The target is a pyridoxamine 5'-phosphate oxidase family protein from Leptotrichiaceae, or possibly one domain of it.

Target sequence: MDIKKEFETIMKDQAQIALATSVNDIPNVRITNFFYCGDSKALFFGSAKNSKKIEEFASNSHVAFTTVPKNESKYVRAQGIIKKSEKTVYDVKEAFVAKNPKMEFIIDNFGDNLDLFEIPLSEVTVTLENQEVHKLKL

The site is mainly helical, running from Lys93 to Phe110 and mixing hydrophobic side chains with charged and polar ones. It also takes in Arg30 on a strand and the stretch from Asn50 to Lys52.

The starting design is an 86-residue minibinder: RKITLNITAKEFDLIAFSLTIIAWLLDPDDGPYDPAKYLTPEQFRLLHIILDQLDDHYRILKKENGGDEEFFFTDEPVSVEIDLDQ

All structures and binding outcomes here are computed predictions, not measurements. Each design is built on and compared with the incumbent, the best design so far. The first incumbent is the starting design, which has no reliable placement on the target.

## Design 1

D13E+I21V+Y58N lengthens an acid and shortens a hydrophobic side chain in the binder's first helix, and replaces an aromatic ring with a small amide in its second. None of the original residues has a known partner. The design is predicted to bind worse. Its placement is also uncertain, so contacts cannot explain the loss.

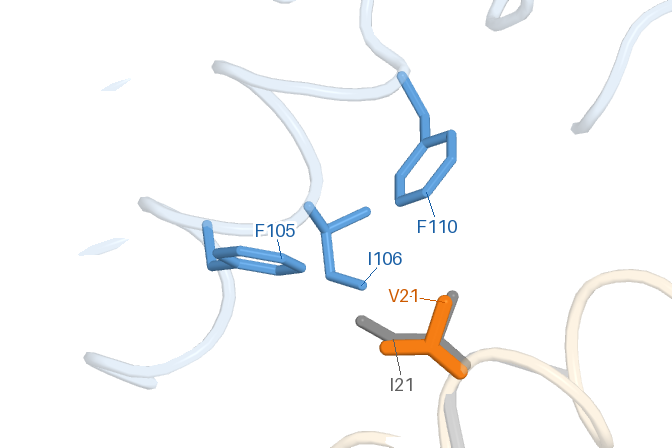
I21V near target Phe105, Ile106 and Phe110, with the old binder overlaid on the new pose; the old side chain is gray, the new one orange and the target's residues blue. Here and below, any dashes link polar atoms that lie close in one sampled model; some don't hold up in repeat predictions, and the text doesn't count them.

## Design 2

I21V+E69D trims binder Ile21 and shortens Glu69, in the third helix, while keeping its negative charge. Neither has established contacts. Predicted binding is worse, and the binder again finds no dependable position.

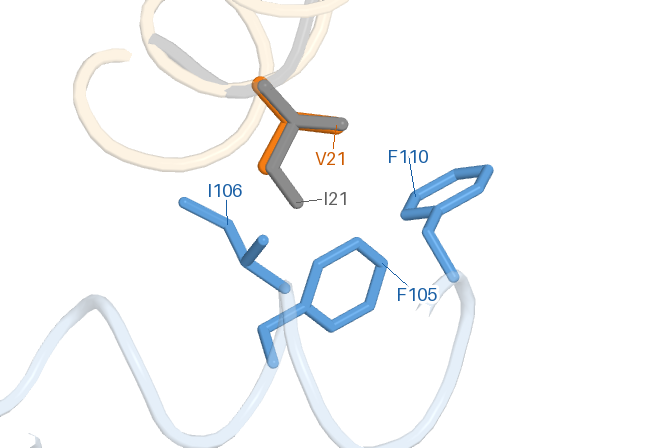
I21V with target Phe105, Ile106 and Phe110, the old binder superimposed on the new pose.

## Design 3

G31P+Y58E stiffens a binder loop and puts an acid in place of Tyr58, both at positions without defined partners. This pair is predicted to bind worse than the incumbent. No trustworthy interface emerges to show why.

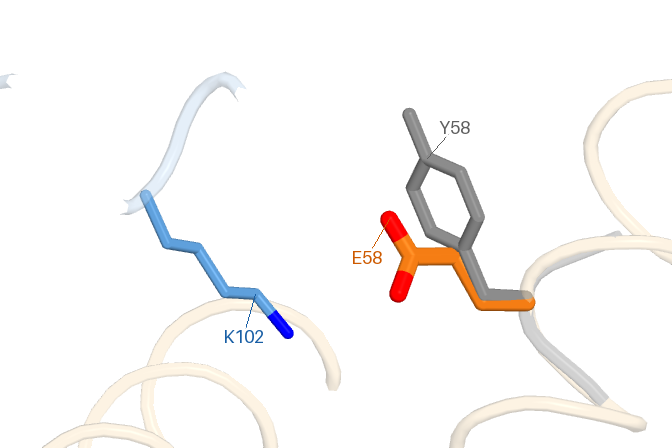
Y58E and target Lys102, with the old binder overlaid on the new pose.

## Design 4

D29V+D30F+G31A replaces two acids and a flexible glycine in the binder's loop with hydrophobic residues. What the original loop touches is unknown. The result is predicted to bind worse, and the greasier loop brings no convincing pose.

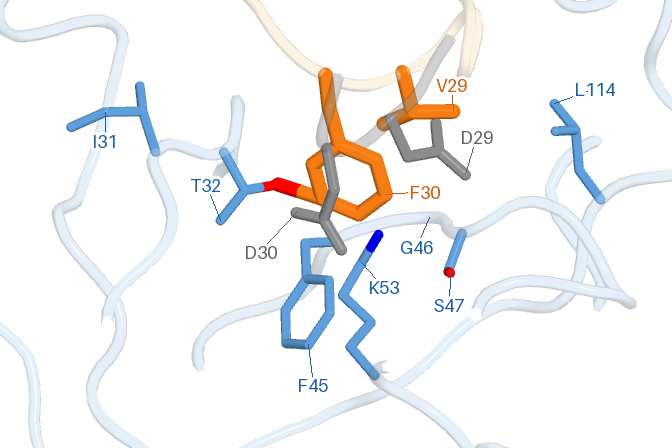
D30F and D29V among target residues including Ile31, Phe45 and Lys53, with the old binder overlaid on the new pose.

## Design 5

T20L+W24A makes binder position 20 more hydrophobic and removes the large ring one helical turn away. Neither original residue can be assigned a contact. Binding is predicted to be worse, and with the placement still unresolved, the cause is unclear.

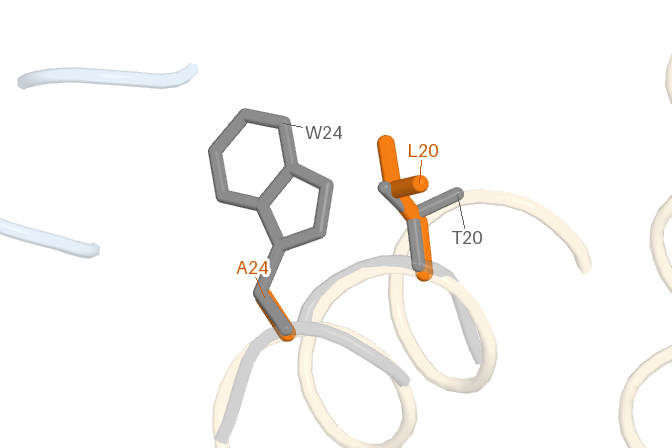
W24A and T20L, with the old binder overlaid on the new pose and no target residue near enough to draw.

## Design 6

G31R+D55S+Y58F adds a positive charge to the binder's loop and removes an acid and a hydroxyl from its second helix. These positions have no known partners. The design is predicted to bind worse and remains without a credible pose, so the starting design is still the incumbent.

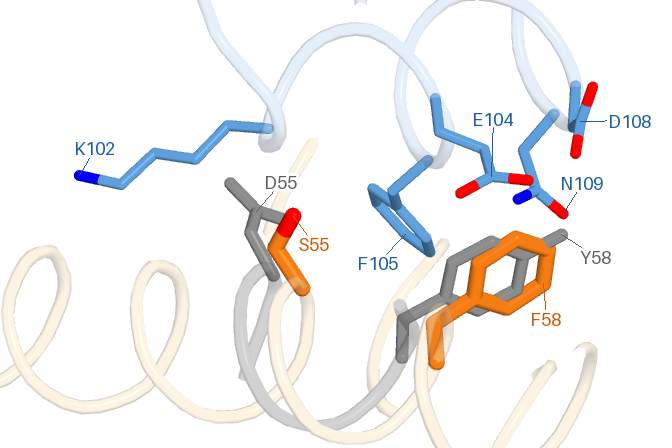
Y58F and D55S with target Lys102, Glu104, Phe105, Asp108 and Asn109.

## Design 7

D13L+E69V replaces acids in the binder's first and third helices with hydrophobic residues. Neither acid has established contacts. The design is predicted to bind far better and becomes the incumbent.

The binder now has a defined position. Its Val69 rests against target Asp108, while Leu13 only grazes target Phe105 and Asn109. A glutamate at 69 would plausibly repel Asp108, so removing that charge may matter more than the new packing. The edits come together, however, and neither can take sole credit.

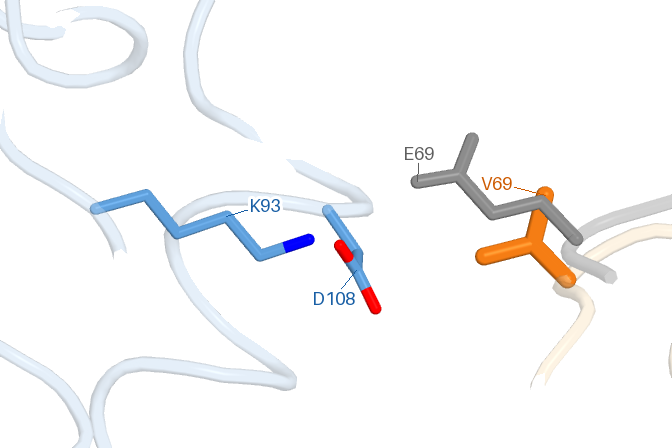
E69V with target Lys93 and Asp108.

## Design 8

A16L+F17Y+Y58F enlarges one side chain, adds a hydroxyl to another and removes one from a third. In the incumbent, binder Ala16 sits against target Phe105 and Phe17 against target Phe110. Binder Tyr58 lies along target Glu104, Phe105 and Asp108, and hydrogen-bonds to Asp108.

The design is predicted to bind far worse, and the defined pose disappears. Leucine may be too bulky for the space beside Phe105, and phenylalanine lacks the hydroxyl for bonding to Asp108. Either could be responsible, as could the new tyrosine.

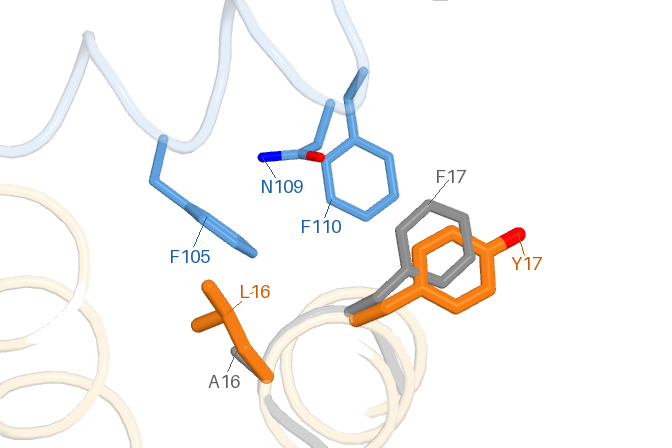
F17Y and A16L with target Phe105, Asn109 and Phe110, the variant overlaid on the earlier design's pose.

## Design 9

F17K exchanges the binder ring that contacts target Phe110 for a long, flexible, positive side chain. The edit is predicted to bind better and is carried forward.

Binder Lys17 keeps the contact with Phe110 and also reaches target Asn109. The position probably lies at the edge of the hydrophobic patch, where lysine's carbon chain can cover a ring while its polar tip stays in water.

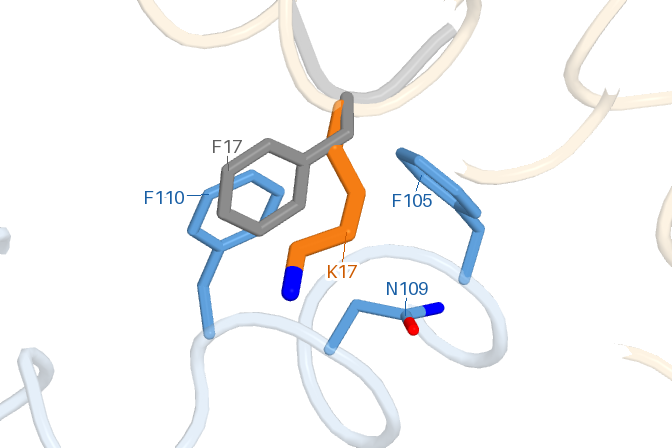
F17K beside target Phe105, Asn109 and Phe110.

## Design 10

D29E+D55Y+R59Y lengthens a loop acid and puts two tyrosines on the binder's second helix. Beforehand, binder Asp29 only brushes target Arg30 and Lys52, Asp55 touches target Lys102, and Arg59 touches target Pro101. Predicted to bind better, this design becomes the incumbent.

Binder Glu29 forms a salt bridge with target Arg30, which binder Asp30 gives up, and a backbone hydrogen bond to target Lys52. Tyr55 spreads over target Lys102, Phe105 and Ile106, and Tyr59 over target Val97, Pro101 and Glu104. Binder Asp30 now hydrogen-bonds to target Ser51, and binder Asp52 and Asp56 meet Lys102. Binder Thr20 and Trp24 lose touch with target Phe105 and Ile106, respectively. Broader coverage by the rings probably helps, though this design does not separate the edits.

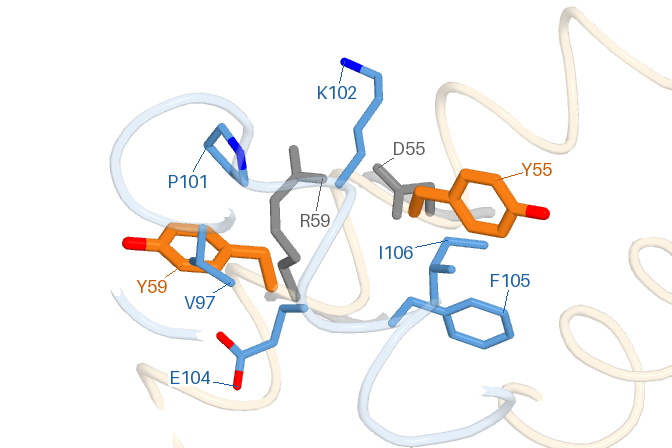
R59Y and D55Y with target Val97, Pro101, Lys102, Glu104, Phe105 and Ile106.

## Design 11

Y59R restores the original arginine where binder Tyr59 covers target Val97, Pro101 and Glu104. On its own, this reversal is predicted to bind worse.

Arginine retains Pro101 and Glu104 but loses Val97. The binder's loop also shifts, with Glu29 losing its bonds and Asp30 pairing with target Arg30 and Lys53. Tyrosine therefore earns its place, probably because a broad ring covers the valine and proline better than a charged chain does.

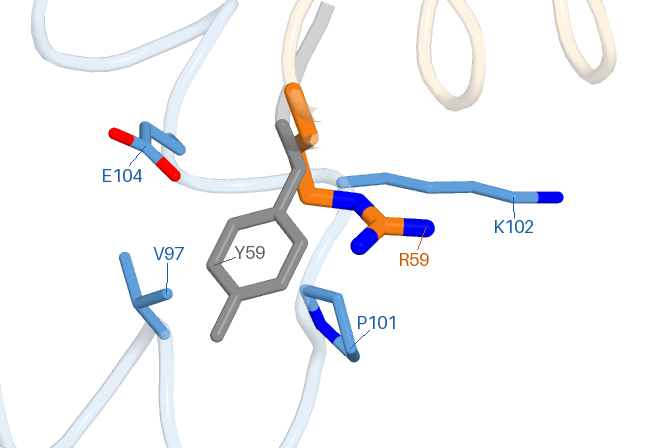
Y59R with target Val97, Pro101, Lys102 and Glu104.

## Design 12

K17Q removes the charge from binder Lys17, which in the incumbent touches target Phe105, Asn109 and Phe110. Predicted binding is about the same, and lysine stays.

Glutamine contacts both rings and hydrogen-bonds to Asn109. Positive charge thus seems unnecessary here. What lysine and glutamine share, and phenylalanine lacks, is a flexible chain with a polar end.

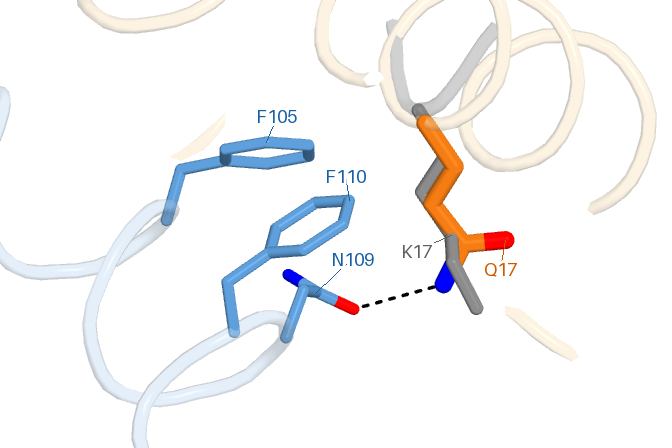
K17Q beside target Phe105, Asn109 and Phe110.

## Design 13

V69K introduces a positive charge where binder Val69 meets target Asp108. The design is predicted to bind about as well as the incumbent, which is retained.

Lysine lies against Asp108 without forming a salt bridge. That such different side chains both serve fits the idea that this position mainly needs to avoid a negative charge.

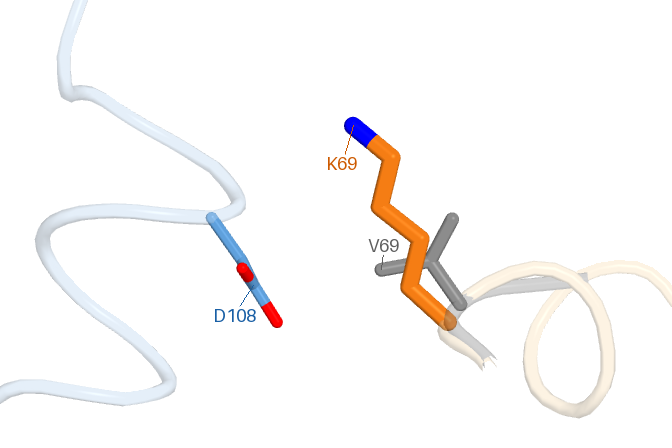
V69K next to target Asp108.

## Design 14

I21M+Y58R+V69N edits each of the binder's helices. Ile21 contacts target Phe110 and Val69 contacts target Asp108, while Tyr58 spans target Glu104, Phe105 and Asp108 with its hydrogen bond to the last. The combination is predicted to bind far worse.

Methionine keeps the Phe110 contact, but asparagine has no steady partner. Binder Arg58 turns to target Pro101 and Lys102, bonding to the proline's backbone and abandoning all of tyrosine's partners. Binder Glu29 also loses target Arg30. The loss of Tyr58 is the likeliest cause, although it is not isolated.

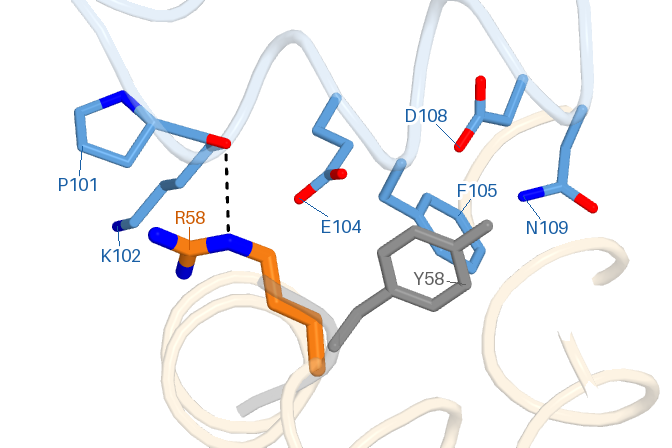
Y58R with target Pro101, Lys102, Glu104, Phe105, Asp108 and Asn109.

## Design 15

T20I+Y59E makes binder Thr20, which touches target Phe110, more hydrophobic. It also substitutes an acid for Tyr59, which covers target Val97, Pro101 and Glu104. Binding is predicted to be far worse.

Binder Ile20 reaches both Phe105 and Phe110 on the target, but Glu59 loses the ring's packing and brings a negative charge close to Glu104. The salt bridge from binder Glu29 goes too. Lost coverage plus repulsion would explain a larger drop than with arginine at 59, though T20I may contribute.

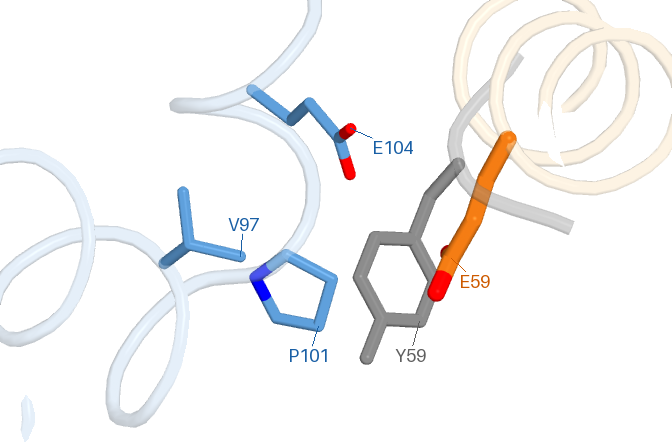
Y59E with target Val97, Pro101 and Glu104.

## Design 16

L13I+I21L swaps isomers in the binder's first helix, where Leu13 skims target Phe105 and Asn109 and Ile21 contacts target Phe110. Predicted binding is essentially unchanged, so neither edit is kept.

Binder Ile13 and Thr20 now settle against Phe105, and Leu21 keeps Phe110. These positions appear to tolerate modest changes in hydrophobic shape.

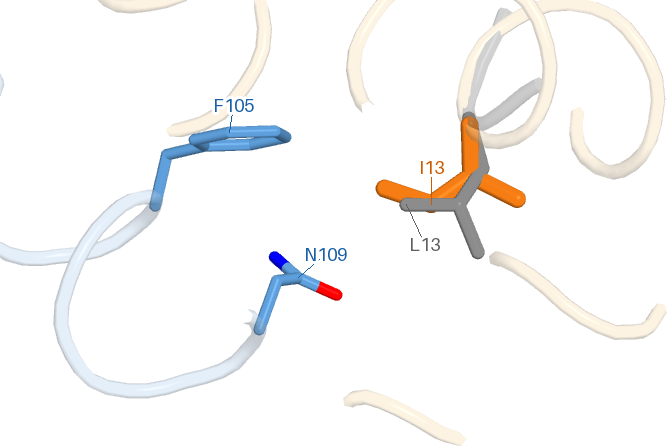
L13I with target Phe105 and Asn109.

## What the target wants

The best design overall is Design 10, which carries D13L+F17K+D29E+D55Y+R59Y+E69V. It has a confidently modelled interface and is predicted to bind far better than the starting design.

Final sequence: RKITLNITAKEFLLIAKSLTIIAWLLDPEDGPYDPAKYLTPEQFRLLHIILDQLYDHYYILKKENGGDVEFFFTDEPVSVEIDLDQ

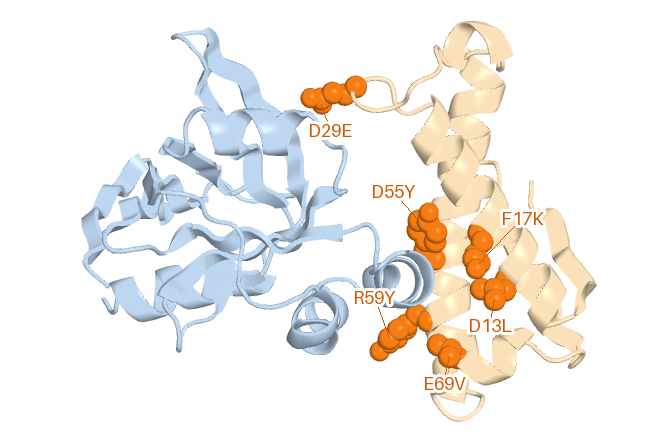
The final complex, with the target in pale blue, the binder in pale orange and the side chains that differ from the start as orange spheres.

The predictions favor aromatic coverage of the target from Val97 to Asp108 by binder Tyr55, Tyr58 and Tyr59. The evidence is firmest for Tyr59, over target Val97 and Pro101. Tyr58 pairs packing on target Phe105 with a hydrogen bond to Asp108, and every design that replaces it is predicted to bind worse, though always alongside other edits.

Around target Phe105 and Phe110, the favored first helix has a small residue at 16, aliphatic residues at 13 and 21, and a flexible, polar-tipped lysine or glutamine at 17. Binder Thr20 and Trp24 complete the cover on Phe110.

Charges in the modelled interface are largely complementary. Binder Glu29 pairs with target Arg30, binder Asp52 and Asp56 with target Lys102, and binder Lys62 with target Glu104 and Asp108, although it also lies near target Lys93. These pairings are not tested individually. At binder position 69, valine and lysine serve about equally.

The predictions argue against arginine at binder position 59 and, less directly, against bulk at 16 and acids at 59 or 69, where they would face the target's Glu104 and Asp108.